# Antibody substitutions against a plant U-box domain

The binder, an antibody Fv, covers a surface of loops and adjoining helices on the U-box domain of Arabidopsis thaliana putative U-box domain-containing protein 53. Exposed hydrophobic side chains lie there beside charged ones.

Target sequence: QPPSHFFCPLLKDVMKEPCIAADGYTYDRRAIEEWMENHRTSPVTNSPLQNVNLLPNHTLYAAIVEWRNRNQ

Starting binder: VH: QVQLVQSGAEVKKPGSSVKVSCKASGGLSDYYRYSWVRQAPGQGLEYLGYIVLLARHINYNEKFKGRVTITADKSTSTAYMELSSLRSEDTAVYYCARFDILPPSADEDVDVWGQGTMVTVSS VL: DVVMTQSPLSLPVTLGQPASISCRSSQSLLSSFGNNDLNWFQQRPGQSPRRLIYKASNRASGVPDRFSGSGSGTDFTLKISRVEAEDVGVYYCMQDLFPPDTFGQGTKLEIK

Co-folded model of the target and the binder:
Amino acid sequence: QPPSHFFCPLLKDVMKEPCIAADGYTYDRRAIEEWMENHRTSPVTNSPLQNVNLLPNHTLYAAIVEWRNRNQ
Amino acid sequence: QVQLVQSGAEVKKPGSSVKVSCKASGGLSDYYRYSWVRQAPGQGLEYLGYIVLLARHINYNEKFKGRVTITADKSTSTAYMELSSLRSEDTAVYYCARFDILPPSADEDVDVWGQGTMVTVSS
Amino acid sequence: DVVMTQSPLSLPVTLGQPASISCRSSQSLLSSFGNNDLNWFQQRPGQSPRRLIYKASNRASGVPDRFSGSGSGTDFTLKISRVEAEDVGVYYCMQDLFPPDTFGQGTKLEIK
């Protein structure tokens, strides 16, 4: 089983491309981008998002790739 | 209140496929995942998979991967589950359910379950 | 898959008396958000299941306060403080932290 912090809050599944949103939480890029097309609130906190910028979470991405390689 | 209305009971032969529909009266929502769960006669609940509209994300229970196809059509507010290569042990009531996907919030929404669709597989 | 083990599997109870159902998971259900992703469902005879408890201890809307959930990590309990005739049915724990979702075997509650 993967660590629970590898899971996207919106997809309930392991992220393919983890990105940090304005609320400080990490989501799969595709999920949070589509969410922000129709919503201006944090999926986790339900508070307004201050912006729509996303930052790649390179450290988490590397951890997920390492986990996948060990579990081939 | 949202209701999930499923298609009617089906009797199928081994080797065939069944597609069960699940229409959400208030529409499909990004706030929920739409899950499929089955229950064989006299048995417990068994998870098949779910769909999240965002990114069209689908998770399948690996036990059924290859035989189960889950889809959704937002324009008709309907989710679907298709099970192929049917066997007698697939005889069960199939439920769709709307589950909250948002973690730790004090979400007060009530889960919504469909009424169930009996699928009988017999020769 | 996370294995969910319920006990007892059959629970005869006298009306008005308390009932307690145990659920144990094969690994911790404590999420990175600090919640235990453990749910309790009730299935009355001939009906669809309904959620009673989410996140281990929160009652779903419309659920009587005689139902309570507790526990964390791998050990969880559903309690009914005073069993009523309408409580007859099968109770399932379910985890939704690790795909796939997995259910316990069910506990059949009966009035004796």

All structures and binding outcomes here are computed rather than measured. Numbering is sequential along each chain. Each design is compared with the parent sequence, the best so far.

## Design 1

Problem: If we introduce heavy-chain Leu54Arg/Ser105Ile, does predicted binding go down?

Solution: Yes, it drops sharply. Leu54, in CDR-H2, rests against target Leu10, Ala31, Glu34 and Trp35, whereas Ser105 has no lasting contact. Putting a charge into that largely hydrophobic patch is the likelier cause, but the variant cannot be placed reliably.

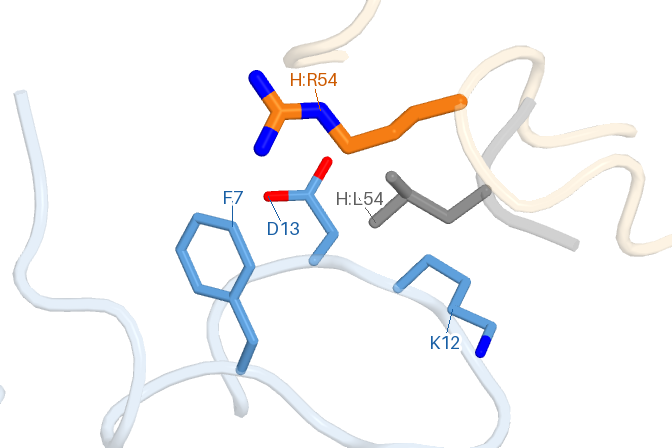
Heavy-chain Leu54Arg is shown with the old binder overlaid on the new pose, the old side chain gray, the new orange, and target Phe7, Lys12 and Asp13 blue. In every panel, a dashed line is a polar contact in that particular model; some don't hold up in repeat predictions, and the text doesn't count them.

## Design 2

Problem: Does heavy-chain Ala55Arg/Ser105Phe with light-chain Asp96Lys/Pro99Tyr strengthen binding?

Solution: No, predicted binding gets far weaker, with no trustworthy pose. In the parent sequence, Ala55 touches target Arg30, Asp96 hydrogen-bonds to target Lys12, and Pro99 meets target Phe7. Added bulk and positive charges beside basic residues may both interfere.

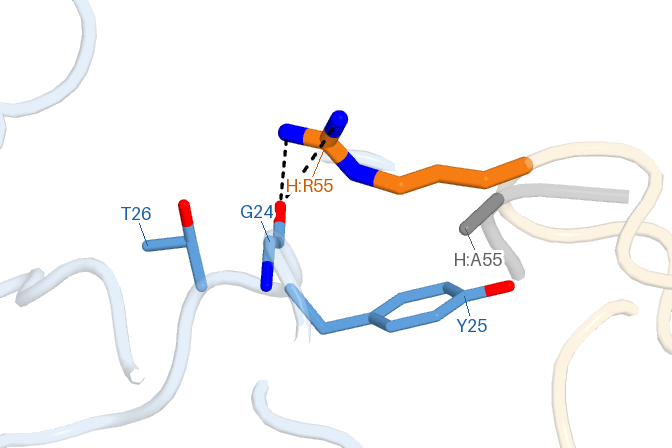
Heavy-chain Ala55Arg appears with target Gly24, Tyr25 and Thr26, the old binder overlaid on the new pose.

## Design 3

Problem: Classify heavy-chain Asp30Asn/Pro104Ala with light-chain Phe33Ile/Leu97Val as affinity-enhancing, affinity-reducing or neutral.

Solution: Affinity-enhancing, as predicted by the computation. Ala104, in CDR-H3, forms a backbone hydrogen bond with target Pro43 and touches target Val44, Thr45 and Asn46, plausibly because replacing proline frees the backbone. Asn30 trades target Trp35 and His39 for a hydrogen bond to target Glu34. Ile33 keeps phenylalanine's partners, while Val97 only grazes the target. Credit cannot be divided, and all four enter the parent sequence.

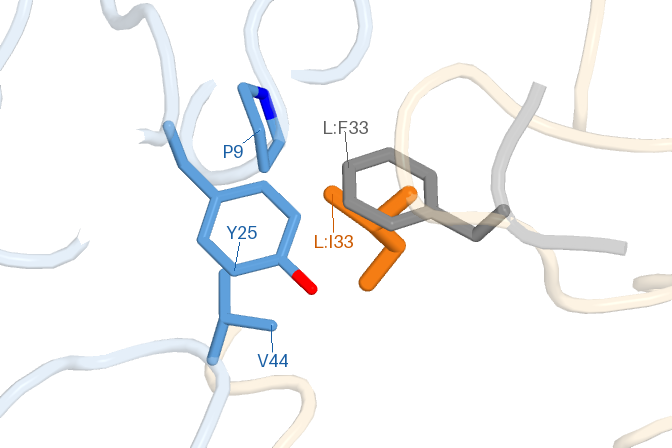
Light-chain Phe33Ile is shown with target Pro9, Tyr25 and Val44.

## Design 4

Problem: Any binding benefit from heavy-chain Leu102Tyr?

Solution: None predicted; it is probably a liability. Tyrosine keeps target Trp35 and reaches target Pro43 and Asn46, but heavy-chain Ala104 loses target Val44 and Thr45. The larger ring may displace its own loop.

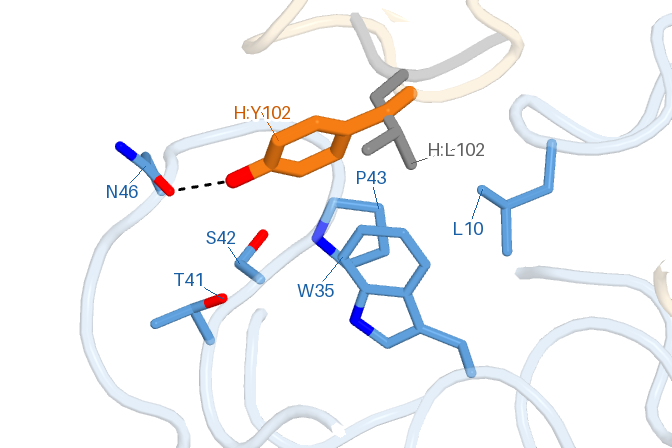
Heavy-chain Leu102Tyr is shown with target Trp35, Pro43 and Asn46.

## Design 5

Problem: Tighter or looser binding after heavy-chain Tyr31Val/Ala104Ile?

Solution: Looser, as modelled. Val31 keeps target Trp35 but loses target His39. Ile104 retains only target Val44 and forfeits the backbone hydrogen bond, suggesting that a branched side chain fits poorly there.

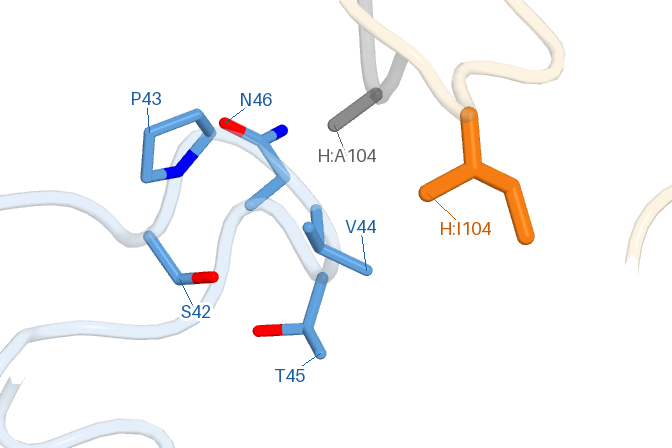
Heavy-chain Ala104Ile appears beside target Ser42 through Asn46.

## Design 6

Problem: If we introduce heavy-chain Tyr50Lys/Pro103Lys, does predicted binding go down?

Solution: Yes, it drops. Tyr50's hydrogen bonds to the backbone of target Leu11 and Lys12 disappear, as does Pro103's contact with target Val44. Neither new lysine finds a firm partner, so their charges may be poorly accommodated.

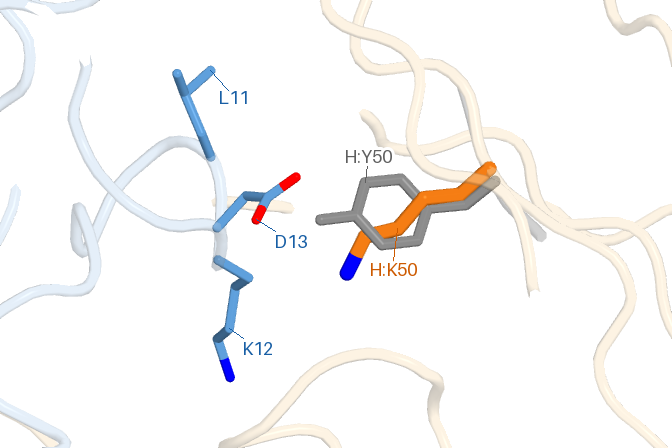
Heavy-chain Tyr50Lys is shown with target Leu11, Lys12 and Asp13.

## Design 7

Problem: Does heavy-chain His57Arg/Leu102Phe with light-chain Ser32Ala/Asp96Trp strengthen the binder's hold?

Solution: No, computed binding gets much weaker. Arg57 gains salt bridges to target Asp13 and Asp28, though it approaches the like-charged target Lys16. Trp96 gives up a salt bridge to target Lys12, Ala32 lacks the hydroxyl that bonds to target Phe7's backbone, and Phe102 shifts from target Trp35 to Leu10. The losses apparently outweigh the gains.

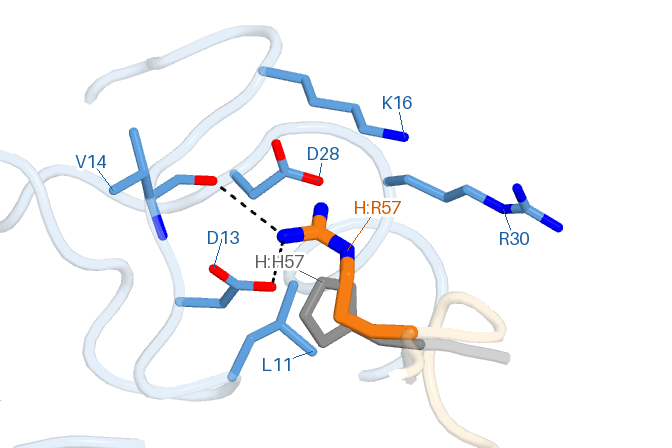
Heavy-chain His57Arg appears with target Asp13, Lys16 and Asp28.

## Design 8

Problem: Classify heavy-chain Leu53Lys as affinity-enhancing, affinity-reducing or neutral.

Solution: It is predicted to be affinity-reducing. Either residue only brushes target Glu34, so the effect may be indirect: neighbouring heavy-chain Val52 loses target Leu11, and heavy-chain Asn30 loses its hydrogen bond.

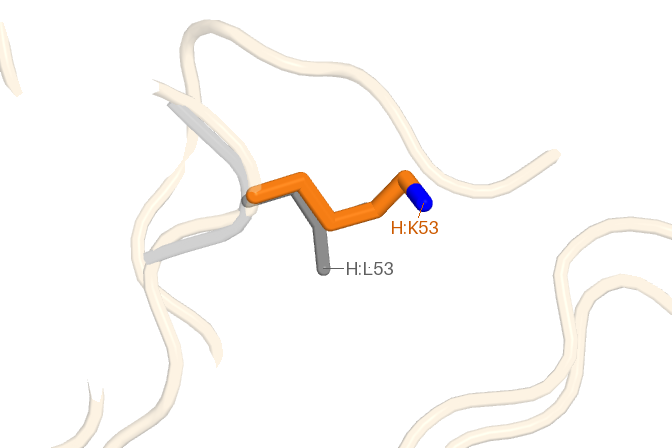
Heavy-chain Leu53Lys is shown with no target residue close enough to draw.

## Design 9

Problem: Any binding benefit from heavy-chain Tyr50Leu with light-chain Val97Gln?

Solution: No predicted benefit, and no harm. Leu50 loses tyrosine's hydrogen bonds, and Gln97 remains peripheral. Heavy-chain Arg33 gains a bond to target Leu10's backbone, perhaps compensating. Losing Tyr50's bonds therefore seems insufficient to explain Design 6. The parent sequence stays.

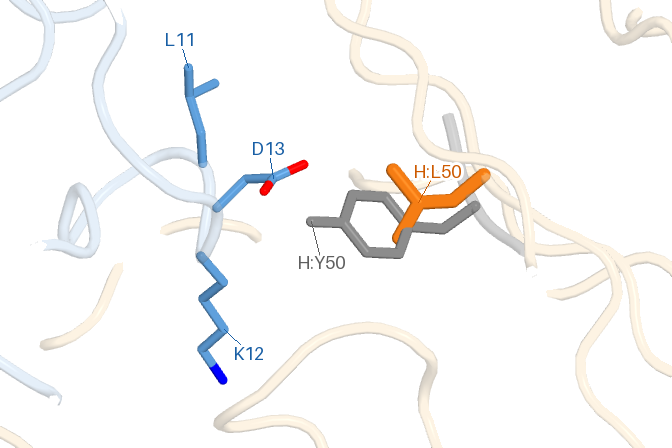
Heavy-chain Tyr50Leu appears with target Leu11, Lys12 and Asp13.

## Design 10

Problem: Tighter or looser binding after heavy-chain Ser105Ala?

Solution: Neither, really, in the prediction. Both residues lack lasting target contact, so the hydroxyl seems dispensable. The parent sequence keeps serine.

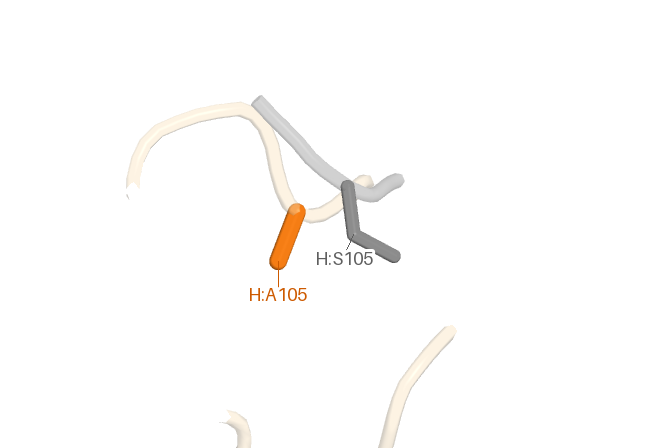
Heavy-chain Ser105Ala is shown with no target residue in drawing range.

## Design 11

Problem: If we introduce heavy-chain Ala55Gly/Ala104Gly with light-chain Ser31Asp/Pro99Thr, does predicted binding go down?

Solution: No, it holds steady. Gly55 loses target Arg30, and Gly104 merely skims target Pro43 and Val44. Thr99 keeps target Phe7 and adds a hydrogen bond to target Asp13, possibly offsetting those losses. Asp31 stays marginal. None is carried forward.

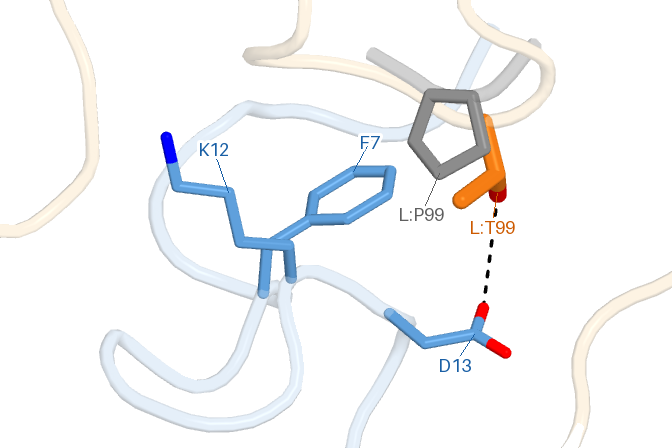
Light-chain Pro99Thr appears with target Phe7, Lys12 and Asp13.

## Design 12

Problem: Does heavy-chain Tyr31Val/Glu108Tyr strengthen binding?

Solution: Yes, predicted binding strengthens slightly, and both join the parent sequence. Val31 hardly reaches target Trp35, Tyr108 grazes target Lys12, and heavy-chain Leu102 gains target Pro43. These contacts explain little, but tolerance of Val31 here points toward Ile104 as the liability in Design 5.

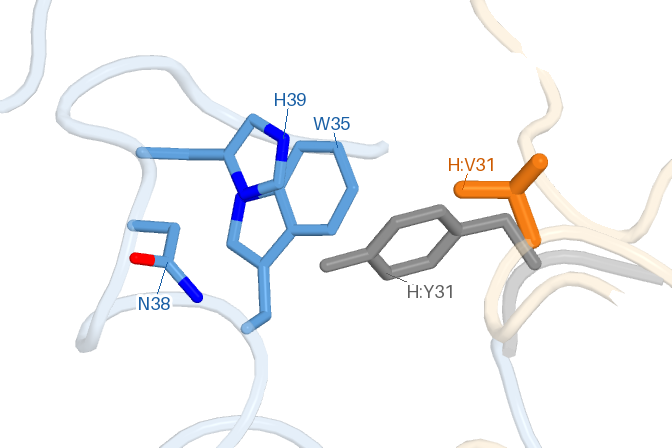
Heavy-chain Tyr31Val is shown with target Trp35, Asn38 and His39.

## Design 13

Problem: Classify heavy-chain Asp100Asn as affinity-enhancing, affinity-reducing or neutral.

Solution: Affinity-enhancing in the model, so it joins the parent sequence. Neither residue steadily touches the target, and the contacts do not explain the gain. Removing a charge while preserving size may favor the bound shape of CDR-H3 or lower the cost of shedding water.

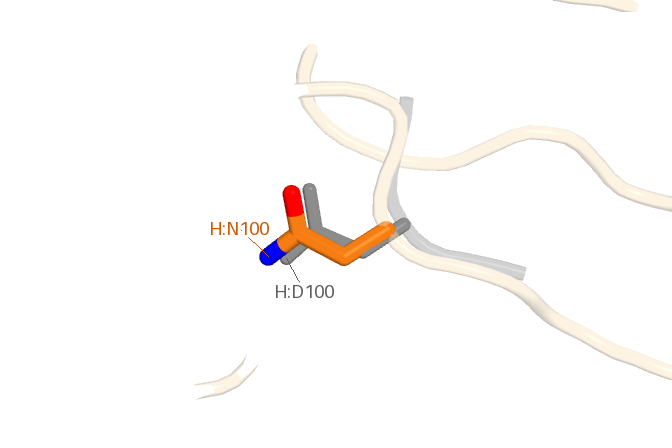
Heavy-chain Asp100Asn appears with no target residue near enough to draw.

## Design 14

Problem: Any binding benefit from heavy-chain Leu54Met with light-chain Ser32Trp?

Solution: None; the pair is a predicted liability. Met54 keeps leucine's partners, and Trp32 adds target Ser4, Pro9, Tyr25 and Thr26. However, heavy-chain Val52 loses target Leu11, and heavy-chain Ala55 loses its bond to target Arg30. Tryptophan's bulk may shift the binder, or flexible methionine may cost more to immobilize.

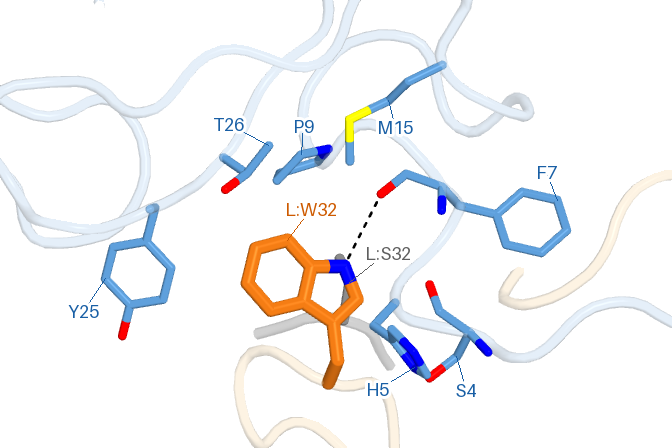
Light-chain Ser32Trp is shown with target Ser4, His5, Phe7, Pro9 and Tyr25.

## Design 15

Problem: Tighter or looser binding after heavy-chain His57Ile/Ile101Phe/Leu102Val/Pro103Phe?

Solution: Far looser, by prediction. Isoleucine cannot reproduce His57's hydrogen bonds to target Asp13 and Arg30, and the other substitutions reshape a stretch that fits target Leu10, Trp35, Pro43 and Val44. Without a dependable pose, the cause remains uncertain.

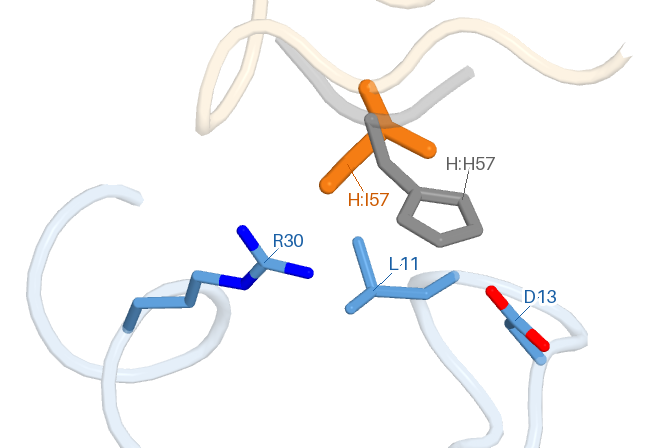
Heavy-chain His57Ile appears with target Leu11, Asp13 and Arg30.

## Design 16

Problem: If we introduce heavy-chain Leu53His, does predicted binding go down?

Solution: Yes, it drops. Position 53 still scarcely meets target Glu34, but heavy-chain Leu54, Ile101 and Pro103 lose target Trp35, Leu10 and Val44, respectively. Together with Design 8, this suggests that leucine supports the surrounding loops better than polar replacements do.

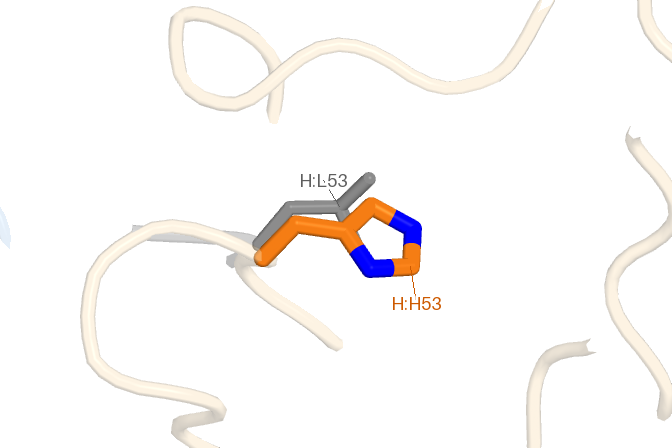
Heavy-chain Leu53His is shown with no target residue in drawing range.

## Design 17

Problem: Does heavy-chain Val52Ile/Tyr108Asp with light-chain Ile33Phe/Val97Leu strengthen binding?

Solution: No, modelled binding gets far weaker. Ile52 and Phe33 keep the same partners, Leu97 touches target Ser4, and Asp108 has no lasting contact, so direct contacts explain little. Hydrogen bonds lost elsewhere, to target Glu34 and Ser4, may matter, as may the added negative charge.

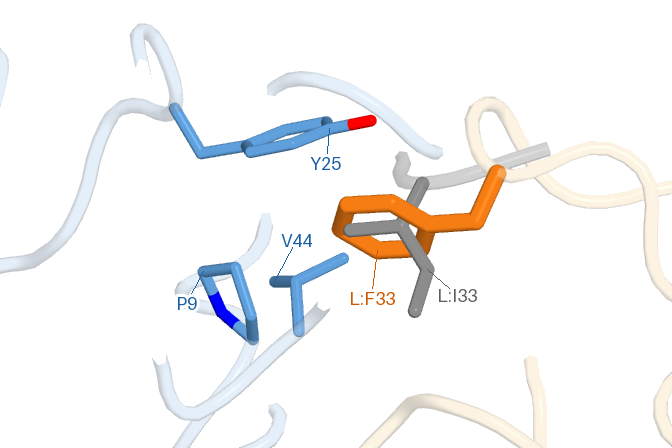
Light-chain Ile33Phe appears with target Pro9, Tyr25 and Val44.

## Design 18

Problem: Classify heavy-chain Val52Phe/Ala55His/His57Tyr with light-chain Ser32Gln as affinity-enhancing, affinity-reducing or neutral.

Solution: Strongly affinity-reducing in the prediction, with no reliable placement. The original heavy-chain residues fit against target Leu11, Asp13, Arg30 and Glu34, while Ser32 bonds to target Phe7's backbone. Every replacement is larger, making crowding plausible.

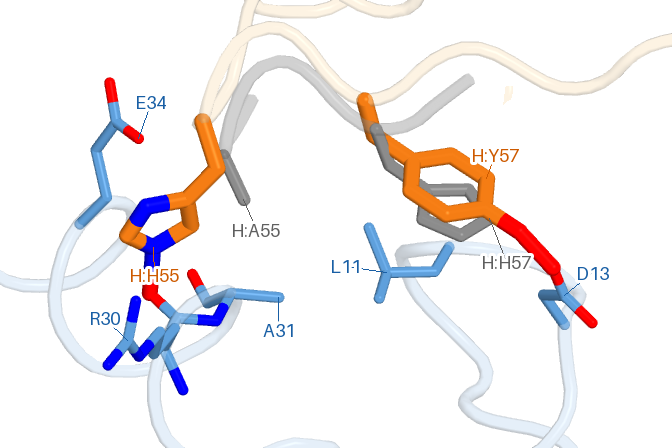
Heavy-chain Ala55His/His57Tyr is shown with target Leu11, Asp13, Arg30, Ala31 and Glu34.

## What this target wants

Design 13 is the best overall, with a confidently modelled interface and far better predicted binding than the start. It carries heavy-chain Asp30Asn/Tyr31Val/Asp100Asn/Pro104Ala/Glu108Tyr and light-chain Phe33Ile/Leu97Val.

Final binder: VH: QVQLVQSGAEVKKPGSSVKVSCKASGGLSNVYRYSWVRQAPGQGLEYLGYIVLLARHINYNEKFKGRVTITADKSTSTAYMELSSLRSEDTAVYYCARFNILPASADYDVDVWGQGTMVTVSS VL: DVVMTQSPLSLPVTLGQPASISCRSSQSLLSSIGNNDLNWFQQRPGQSPRRLIYKASNRASGVPDRFSGSGSGTDFTLKISRVEAEDVGVYYCMQDVFPPDTFGQGTKLEIK

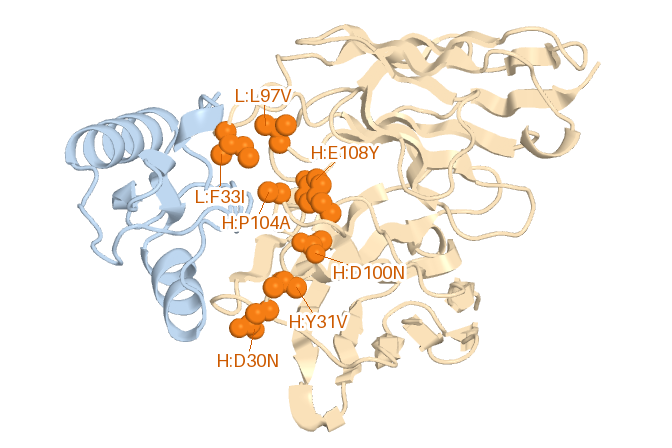
The final complex shows the target pale blue, the binder pale orange, and side chains differing from the start as orange spheres.

The predictions favor moderately sized hydrophobic side chains at the main contacts: heavy-chain Val52, Leu54, Ile101 and Leu102 over target Leu10, Leu11 and Trp35, supported by heavy-chain Leu53, and light-chain Ile33 against target Pro9, Tyr25 and Val44. Polar partners complete the modelled interface, with heavy-chain His57 and Asn59 at target Asp13, and light-chain Asp37 and Asp96 at target Lys12.

They also favor small residues at heavy-chain 55 and 104 and light-chain 32, and uncharged ones at heavy-chain 30, 100 and 108, although among these only Asp100Asn is tested alone. They argue against positive charge at heavy-chain 53 or 54 and against enlarging residues that already fit, even when the larger side chain adds contacts.